Mutations in an antibody Fv modelled against endoribonuclease YbeY

The starting design was an antibody Fv that sat on endoribonuclease YbeY from the Parcubacteria group, mainly through two heavy-chain loops. All structures and binding effects described here were computed, not measured, and may be mistaken. Residues are numbered sequentially along each chain, with binder residues marked VH or VL.

Target: MLTIDLSGRPPRGVTADSMQKLTVAAFRMAGGIGDVHVTFSVVDDRTMMGLNFRHRGVKGTTDVLSFAYGTDKDGWPEPDRDGSHKLLGEIVISRPQVSRQAKKIGRTVADEFSVMVVHGVLHLMGYDHATRWQEDEMFGLQHEILMSQRIIFHP

Starting design: VH: EVQLVESGGGLVQPGGSLRLSCAASGFTFGLAYMHWVRQAPGKGLEWVAYIKVSDGDTYYADSVKGRFTISADTSKNTAYLQMNSLRAEDTAVYYCARAGLVFYRGIPPLQVLVYWGQGTLVTVSS VL: DIQMTQSPSSLSASVGDRVTITCRASQSIYDYLAWYQQKPGKAPKLLIYSASDLYSGVPSRFSGSRSGTDFTLTISSLQPEDFATYYCQQYSSNPLTFGQGTKVEIK

Co-folded model of the target and the binder:
């Protein structure tokens, strides 16, 4: 069974349960098998700017960062190592940045946040968007996963 | 539901060519790892090749290297196995499979063969 | 290439028997071993991955274990639907390689 931990407050219309369902859908549709655990942290821009600089060397905020298990011992703390679930990693999402992006593109904040959840999970699974081709394929996957979870996107 | 449907098998002369297709549905094909596995009549399983659809990276068994080409077309959600210079020992049922990804600490994900098609028979005989 | 040596090549058993199949890797593959079941005319079906983890929907009478490079598939109480051929497969490194198979037949 895939499980999540959530710290911080997701936007209105998004619950821990909806995030777990979305995370499960993304993980399984992208080919993941087995029982894994994902930690989510919903943060402000100040916290995100600090993390973005410390781990990517980039000044400023961003919408989502992901930290795969075992990638950096001096970076993001591991939430639990006591063994019944394999930690896939941690996903950090800036609620203010997501809110701004949602307004700019005419999407609800809940829907944009859900896109970031899927994006973070795919990143933890090693799906990289360093090239334009990889970015287009990842966007297509995100769309398919979001459509499969109609309860989030149903008008 | 994941479905894989192979086609293109048949009878072919030694030295001939054949292209197998694996039509896929129920998952995101563009990020899949797609495999071909064959089984000669009355024999065991032999892995043939795989493709990482997202970047086109491929691997082949030594027995088919240089003769077989695995490819994928994301617009058709279809993997292919182009088989050239066919030999009698290539006679087998050819299965396509989609990998499941298993995550382990400190290494890239590894692949197990979770979803299989029903296979298509290739007979190489004069 | 990593060679997988599977034994026995065949065995006969009765319903209710405990069945044990072994598989040896030619070098260390850690826990990166899967077991498959195949019935005549059908595609293989994943039973176990990571040496001992049951795939979803697989009955609990199936179990796997590892000791070094030796791997074991155990069926604790054989059922009529378990008469099949079983294959181990390493997925530690390319090329992926299978054992030769073990046919489990009705006695």
């Amino acid at each position: 069974m895939l499980t999540i931990d959530l710290s911080g407050r997701p936007p209105r219309g998004v619950t821990a349960d909806s995030m777990q369902k979305l995370t499960v859908a993304a993980f399984r549709m992208a080919g993941g098998i087995g029982d894994v655990h994902v930690t989510f942290s919903v943060v402000d821009d100040r916290t995100m700017m600090g993390l973005n600089f410390r781990h990517r060397g980039v000044k400023g905020t961003t919408d989502v960062l992901s930290f795969a298990y075992g990638t950096d011992k001096d970076g993001w703390p591991e939430p639990d190592r006591d063994g019944s679930h394999k930690l896939l990693g941690e996903i950090v999402i800036s609620r203010p940045q997501v809110s701004r992006q949602a307004k700019k593109i005419g999407r609800t904040v809940a829907d944009e946040f859900s896109v970031m959840v899927v994006h973070g999970v795919l990143h933890l699974m090693g799906y990289d968007h360093a090239t334009r081709w990889q970015e287009d394929e990842m966007f297509g996957l995100q769309h398919e996963i979001l459509m499969s979870q109609r309860i989030i996107f149903h008008p | 539901e994941v479905q894989l449907v192979e086609s293109g098998g048949g009878l072919v002369q030694p030295g001939g060519s054949l292209r197998l297709s694996c039509a896929a549905s129920g998952f995101t094909f563009g990020l899949a790892y797609m495999h071909w596995v064959r089984q000669a009549p009355g024999k065991g399983l032999e892995w043939v090749a795989y493709i990482k659809v997202s970047d086109g990276d491929t691997y082949y068994a030594d027995s088919v290297k240089g003769r077989f080409t695995i490819s994928a077309d994301t617009s058709k959600n279809t993997a292919y196995l182009q088989m050239n210079s066919l030999r009698a020992e290539d006679t087998a049922v050819y299965y396509c499979a989609r990998a499941g990804l298993v995550f382990y600490r400190g290494i890239p994900p590894l692949q197990v063969l979770v979803y299989w098609g029903q296979g298509t028979l290739v007979t190489v005989s004069s | 290439d990593i060679q997988m040596t599977q034994s026995p090549s065949s065995l006969s058993a009765s319903v209710g028997d405990r069945v044990t199949i072994t598989c040896r890797a030619s070098q260390s593959i850690y826990d990166y071993l899967a077991w498959y079941q195949q019935k005549p005319g059908k595609a293989p079906k994943l039973l176990i991955y990571s040496a001992s983890d049951l795939y979803s929907g697989v009955p609990s009478r199936f179990s796997g274990s590892r000791s070094g490079t030796d791997f074991t598939l155990t069926i604790s109480s054989l059922q009529p639907e378990d008469f099949a051929t079983y294959y181990c497969q390493q997925y530690s490194s390319n090329p992926l390689t299978f054992g030769q198979g073990t046919k489990v037949e009705i006695k």

In CDR-H1, VH Thr28 and Leu31 lay against the target's Leu141, and VH Leu31 also met target Tyr127 through packing and a backbone hydrogen bond. In CDR-H3, VH Arg98 hydrogen-bonded to the backbone of target Met29, VH Leu101 paired backbone to backbone with target Gly31 and Ile33, and VH Phe103 rested on target Phe27, Leu88 and Met125. VH Val102, VH Val114 and VL Tyr49 gathered around target Ile33. Each mutant was made from, and compared with, the best design so far, called the template.

The VH S54W mutant was predicted to bind more tightly than the starting design. In CDR-H2, VH Ser54 had only grazed target Trp133. The tryptophan lay against target Tyr127, Asp128, Gln134, Glu137, Met138 and Leu141 and hydrogen-bonded to the Asp128 backbone. Its broad ring probably covered a surface between loop and helix that serine was too small to reach. This mutant became the template.

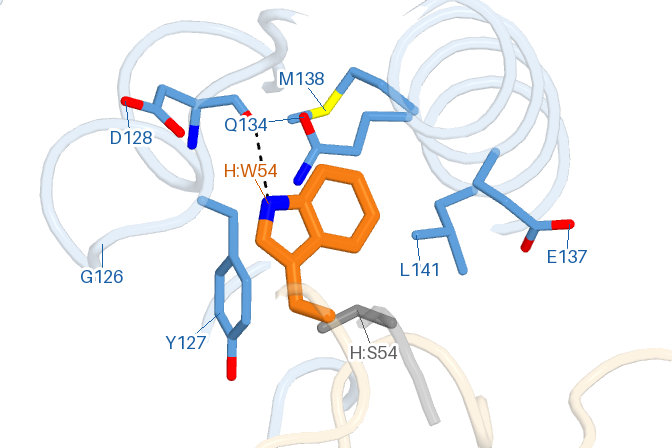
VH S54W beside target Tyr127, Asp128, Gln134 and Met138, with the old side chain gray, the new one orange and target residues blue. Only one of the repeated predictions is pictured each time, with dashes for its possible hydrogen bonds; the text follows the consensus of the predictions, so the two can differ.

With VH D55Y + P109M, predicted affinity diminished. VH Tyr55 replaced a faint contact with target Gln134 by a hydrogen bond to the backbone of target Gly126, and VH Met109, in CDR-H3, pressed on target Met125, which the proline had hardly reached. The pose shifted, bringing VL Tyr30 onto target Pro79. The added contacts did not explain the loss, and the template was kept.

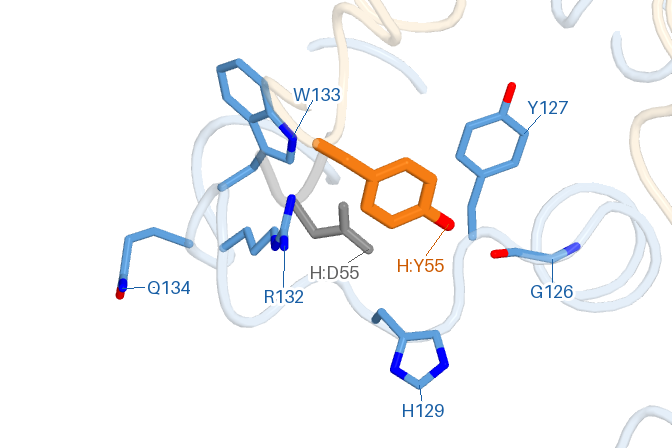
VH D55Y with target Gly126, Tyr127, His129 and Gln134.

Once VH R105E was made, the binder was expected to grip the target about as tightly as before. VH Arg105 in CDR-H3 had no consistent partner, and the glutamate only brushed target Leu87. Charge seemed to matter little there in this template, which was retained.

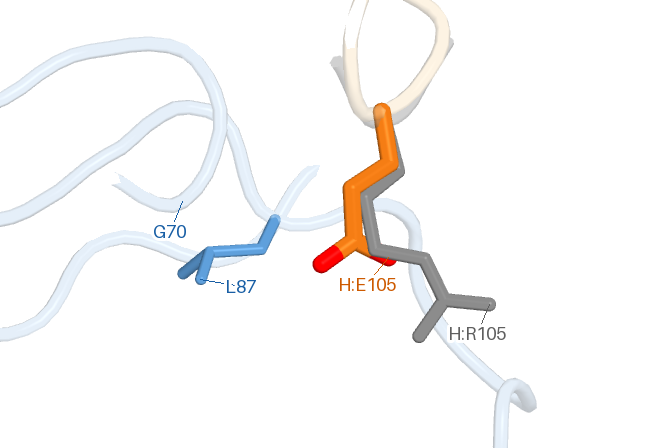
VH R105E near target Gly70 and Leu87.

The VH L31I + V53D mutant looked like a large step backward in predicted binding. It could not be placed reliably on the target. VH Leu31 had fitted against target Ala30, Tyr127 and Leu141, whereas VH Val53 had made no lasting contact. Branching closer to the backbone at 31 or a new charge at 53 could have been responsible, and neither mutation was kept.

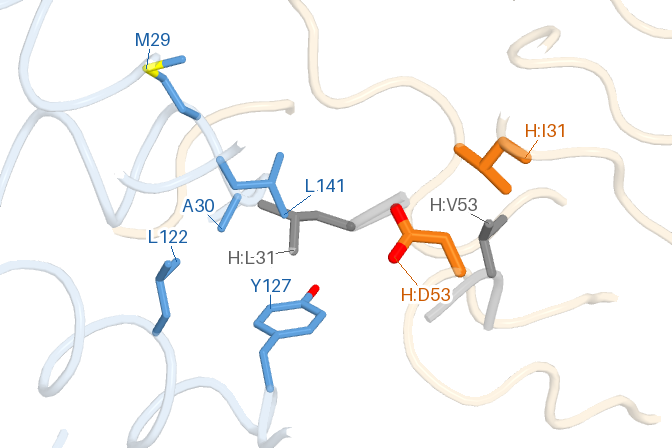
VH L31I + V53D laid onto the template's pose, with target Ala30, Tyr127 and Leu141.

The computed verdict on VH Y33V + VL Y49P was greatly reduced binding. VH Val33 lost the tyrosine's light contact with target Tyr127, and VL Pro49, in the framework, scarcely reached target Ile33, on which its tyrosine had rested. The binder moved, separating VH Leu31 from target Ala30 and VH Trp54 from target Asp128. Either ring may have helped hold the binder in position, and the template stood.

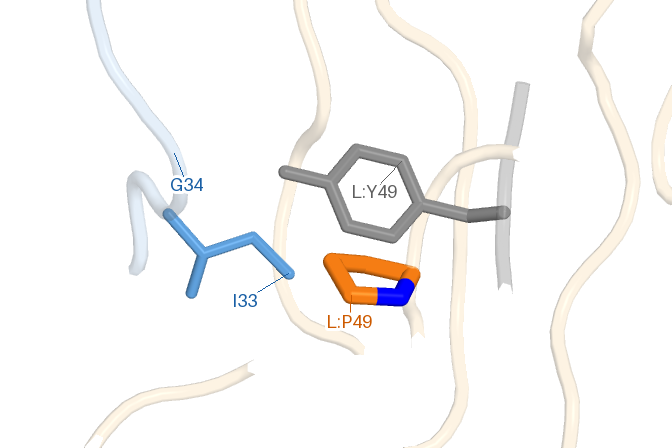
VL Y49P beside target Ile33 and Gly34.

Predicted affinity increased following VH G100A + I107Q, both in CDR-H3. VH Gly100 had skimmed target Gly31 and Ile33, while alanine set its methyl group against Ile33. VH Gln107 gave up the isoleucine's marginal contact with target Trp76. Elsewhere, framework residue VH Thr74 reached target Trp133, and VH Leu101 stopped packing against target Gly31. Better coverage of Ile33 or a stiffer loop was a plausible cause, but neither mutation was tested alone. Both entered the template.

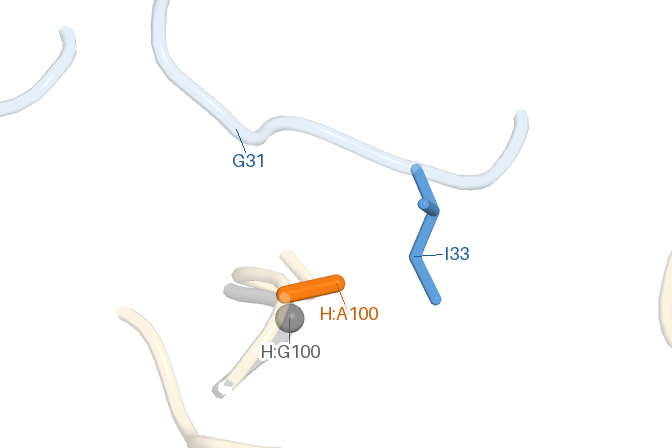
VH G100A beside target Gly31 and Ile33.

On this new template, the VH R105E mutant was predicted to bind less tightly. VH Arg105 now lay at the edge of target Pro77 and Asp80, whereas the glutamate grazed target Tyr69 and Arg81, and VH Leu101 gained contact with target Tyr127. A weak attraction between the arginine and Asp80, not evident in the earlier template, might explain why the same mutation now carried a cost. The arginine was kept.

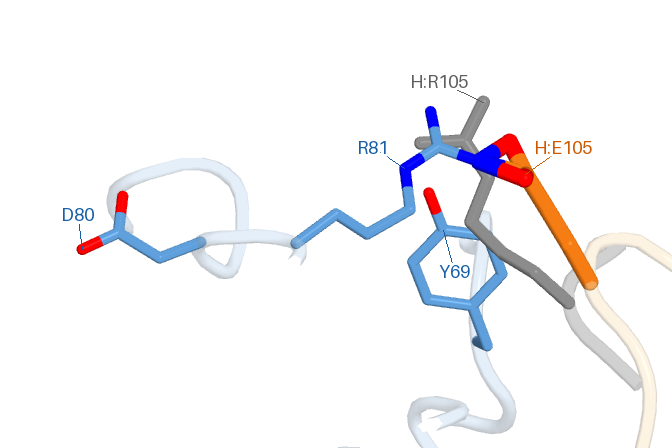
VH R105E with target Tyr69, Asp80 and Arg81.

For VH R105E + VL Y30N, modelled affinity was again diminished. This time VH Glu105 hydrogen-bonded to target Tyr69 and lay against it and Pro77, while position 30 in CDR-L1 had no stable contact with either side chain. The result resembled that of VH R105E alone, suggesting that the new bond did not make up for losing the arginine. The template was unchanged.

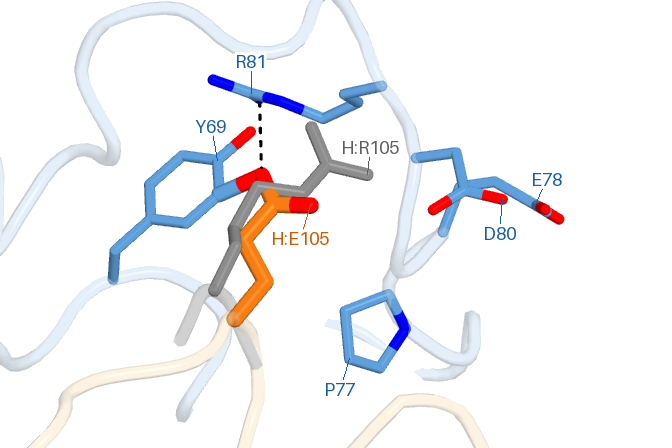
VH R105E among target Tyr69, Pro77, Asp80 and Arg81.

With VL Y30N alone, the expected grip on the target was about the same as the template's. Neither tyrosine nor asparagine engaged the target consistently, so the ring appeared dispensable. The mutation was not adopted at this step.

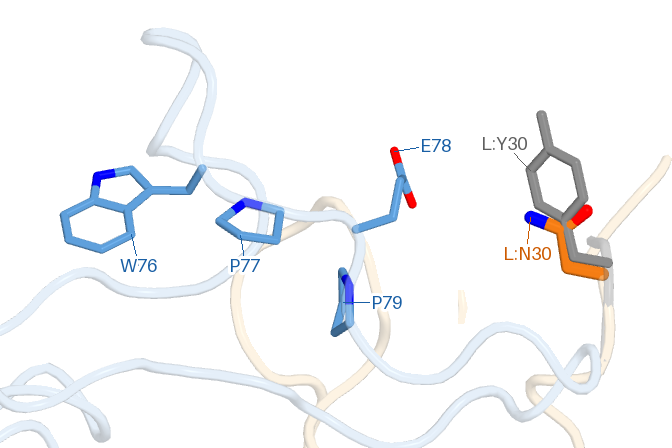
VL Y30N near target Trp76, Pro77, Glu78 and Pro79.

The VH W54G + Q107T mutant appeared to be a setback for predicted binding. VH Gly54 only brushed target Trp133 and Gln134, giving up the tryptophan's broad packing and its hydrogen bonds to Asp128 and Gln134. VH Thr107 came lightly against target Pro79, where glutamine had no partner, and VH Leu31 lost target Ala30. Removal of the large ring was the likelier cause, and the pair was discarded.

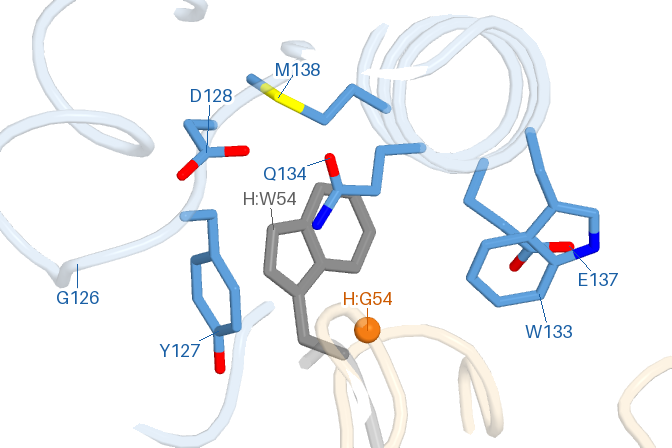
VH W54G with target Tyr127, Asp128, Trp133 and Gln134.

The prediction for VH F103I was essentially unchanged binding. Isoleucine kept the phenylalanine's contacts with target Phe27, Leu88 and Met125 and added Val36. VH Lys52 gained a hydrogen bond to the backbone of target Gly126, VH Trp54 reached target Leu141, and VH Leu101 reached target Met125. Against this, VH Trp54 lost its bond to target Gln134 and VH Thr74 left target Trp133. The patch apparently accepted aliphatic as well as aromatic bulk, and phenylalanine stayed in the template.

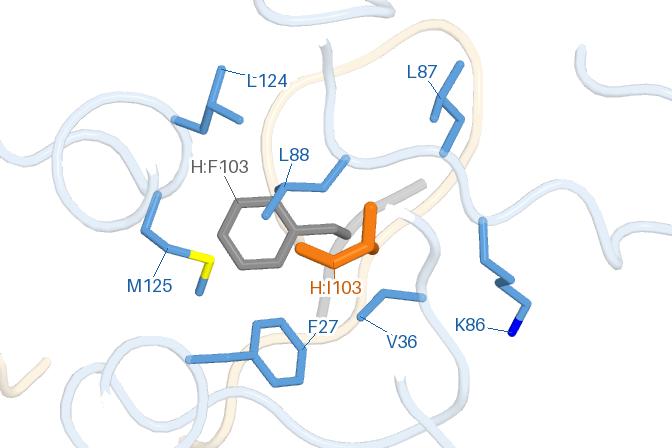
VH F103I among target Phe27, Val36, Leu88 and Met125.

Following VH L31R + VL D31V, computed affinity decreased sharply. No dependable pose emerged. VL Asp31 in CDR-L1 had made no regular contact, but VH Leu31 had sat among target Ala30, Tyr127 and Leu141. Burying a charge in that largely nonpolar site would probably be costly, although the VL mutation could not be excluded as a cause. Neither was kept.

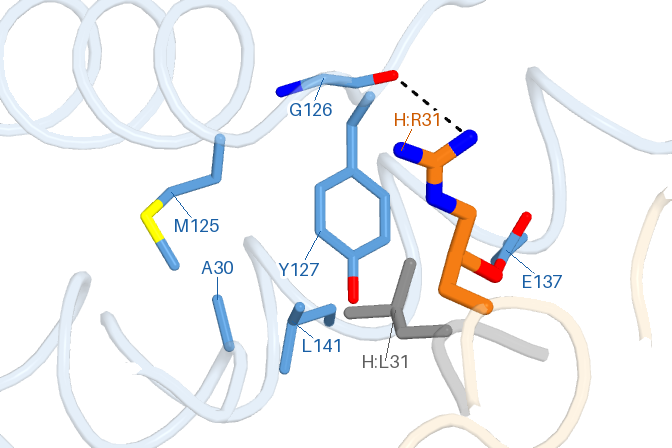
VH L31R with target Ala30, Tyr127, Glu137 and Leu141.

The VH L31F + VL Y30N mutant was modelled as binding more tightly than the template. VH Phe31 preserved the packing on target Tyr127 and Leu141 and the backbone hydrogen bond to Tyr127. It let go of target Ala30 but reached Leu122, Glu137 and Met138. VL Asn30 again had no steady partner. Since VL Y30N alone had been neutral on the same template, the gain most likely came from the phenyl ring filling the site more fully than leucine. Both mutations were carried forward.

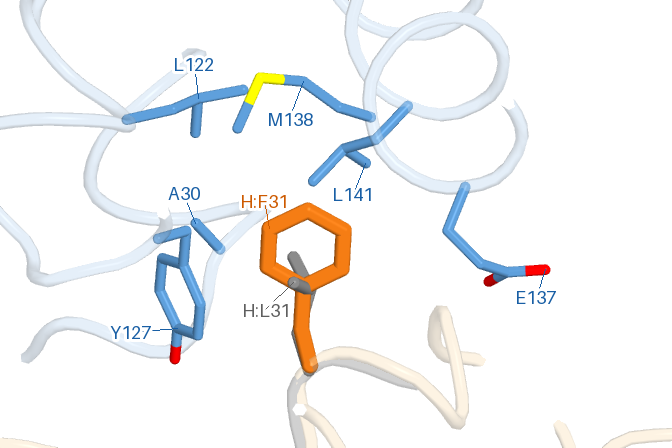
VH L31F among target Leu122, Tyr127, Met138 and Leu141.

With VH W54G alone, predicted affinity fell far below the template's. Of the tryptophan's contacts with target Tyr127, Asp128 and the helical face from Trp133 to Met138, only a trace at Trp133 remained. VH Phe31 lost target Leu141 and its bond to Tyr127, and VH Thr74 lost its bond to target Trp133. New contacts from VH Thr28, Phe31 and Val112 did not compensate. The tryptophan, which was retained, seemed both to bind directly and to keep its neighbours seated.

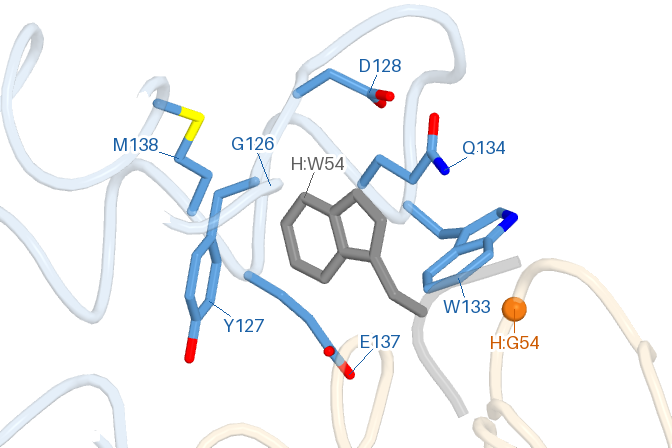
VH W54G with target Tyr127, Asp128, Glu137 and Met138.

Once VH Y33R was introduced, the binder was expected to hold the target much more loosely. Its position on the target became uncertain. VH Tyr33 in CDR-H1 had made only slight contact with target Tyr127, so the ring may have mattered more for supporting the binding loops, a role that arginine might fill poorly. The tyrosine was kept.

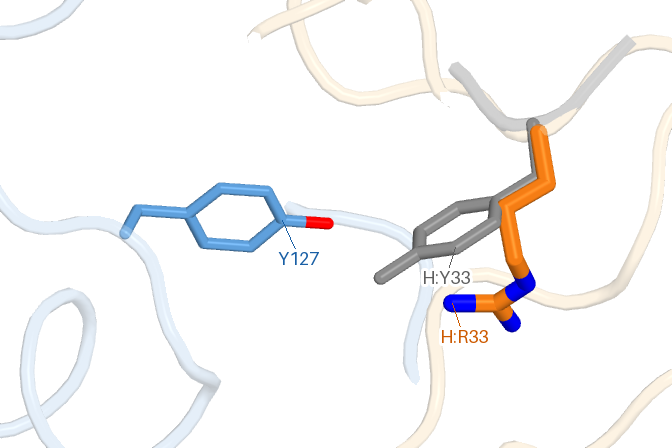
VH Y33R laid onto the template's pose, beside target Tyr127.

The VH P108F + VL Y49R mutant looked far weaker in the prediction. It too lacked a credible pose. VL Tyr49 had covered target Ile33 and Gly34, an uncharged surface probably ill suited to arginine. VH Pro108 had no persistent contact but may have constrained CDR-H3. The two effects could not be separated, and the template stood.

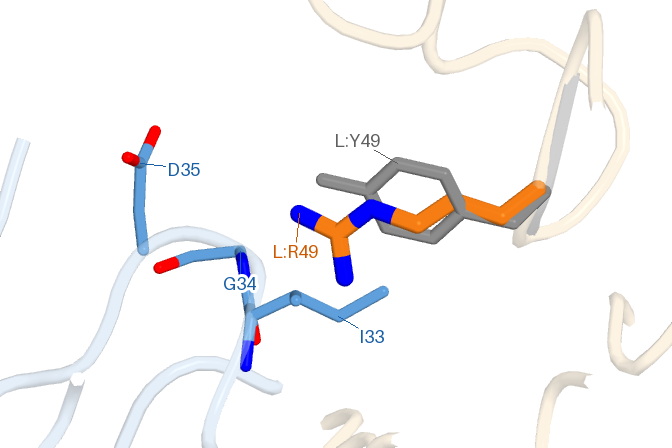
VL Y49R laid onto the template's pose, with target Ile33, Gly34 and Asp35.

The computed verdict on VH Y104F was much reduced binding. No reliable complex was obtained, although the mutation removed only a hydroxyl group from a CDR-H3 residue with no steady target contact. The contacts offered no explanation, and the mutation was not adopted.

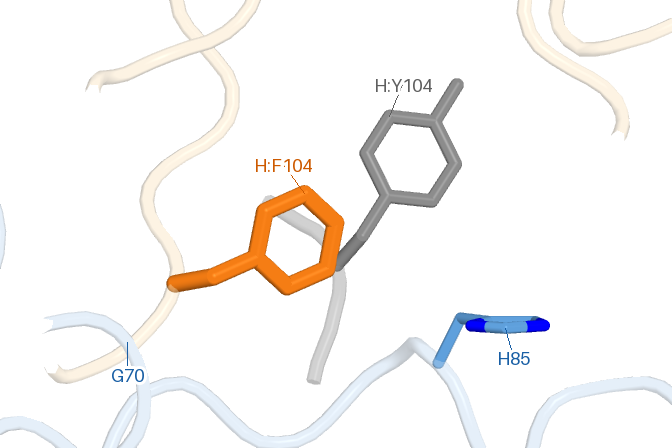
VH Y104F laid onto the template's pose, near target Gly70 and His85.

The best design overall therefore carried VH L31F + S54W + G100A + I107Q + VL Y30N. It was predicted to bind far better than the starting design, and its interface was modelled with confidence.

Final design: VH: EVQLVESGGGLVQPGGSLRLSCAASGFTFGFAYMHWVRQAPGKGLEWVAYIKVWDGDTYYADSVKGRFTISADTSKNTAYLQMNSLRAEDTAVYYCARAALVFYRGQPPLQVLVYWGQGTLVTVSS VL: DIQMTQSPSSLSASVGDRVTITCRASQSINDYLAWYQQKPGKAPKLLIYSASDLYSGVPSRFSGSRSGTDFTLTISSLQPEDFATYYCQQYSSNPLTFGQGTKVEIK

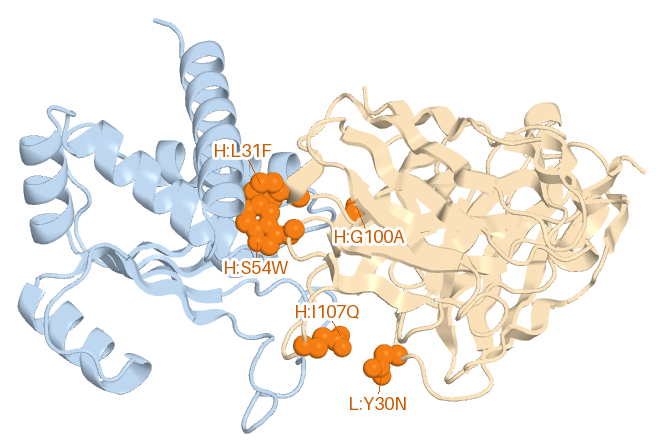
The whole final complex, with the target pale blue, the binder pale orange and side chains that differ from the start as orange spheres.

The predictions favored large aromatic side chains at VH 31 and 54, phenylalanine and tryptophan respectively, covering target Tyr127 and the helical surface around Met138, with hydrogen bonds to Tyr127, Asp128 and Gln134. VH Thr28 and Thr74 flanked this site at target Leu141 and Trp133. At target Ile33, the favored arrangement was nonpolar packing from VH Ala100, VH Val102 and VL Tyr49, with backbone pairing from VH Leu101. The patch formed by target Phe27, Leu88 and Met125 took a bulky hydrophobic residue at VH 103, either phenylalanine or isoleucine, while VL 30 tolerated tyrosine or asparagine.

The predictions disfavored glycine at VH 54, arginine at VH 33, phenylalanine at VH 104 and, in the later template tested, glutamate at VH 105. Isoleucine or arginine at VH 31 and proline or arginine at VL 49 also fared poorly, though only in paired mutations. Added contacts did not always improve predicted binding, and residues with little direct contact were not always free to change.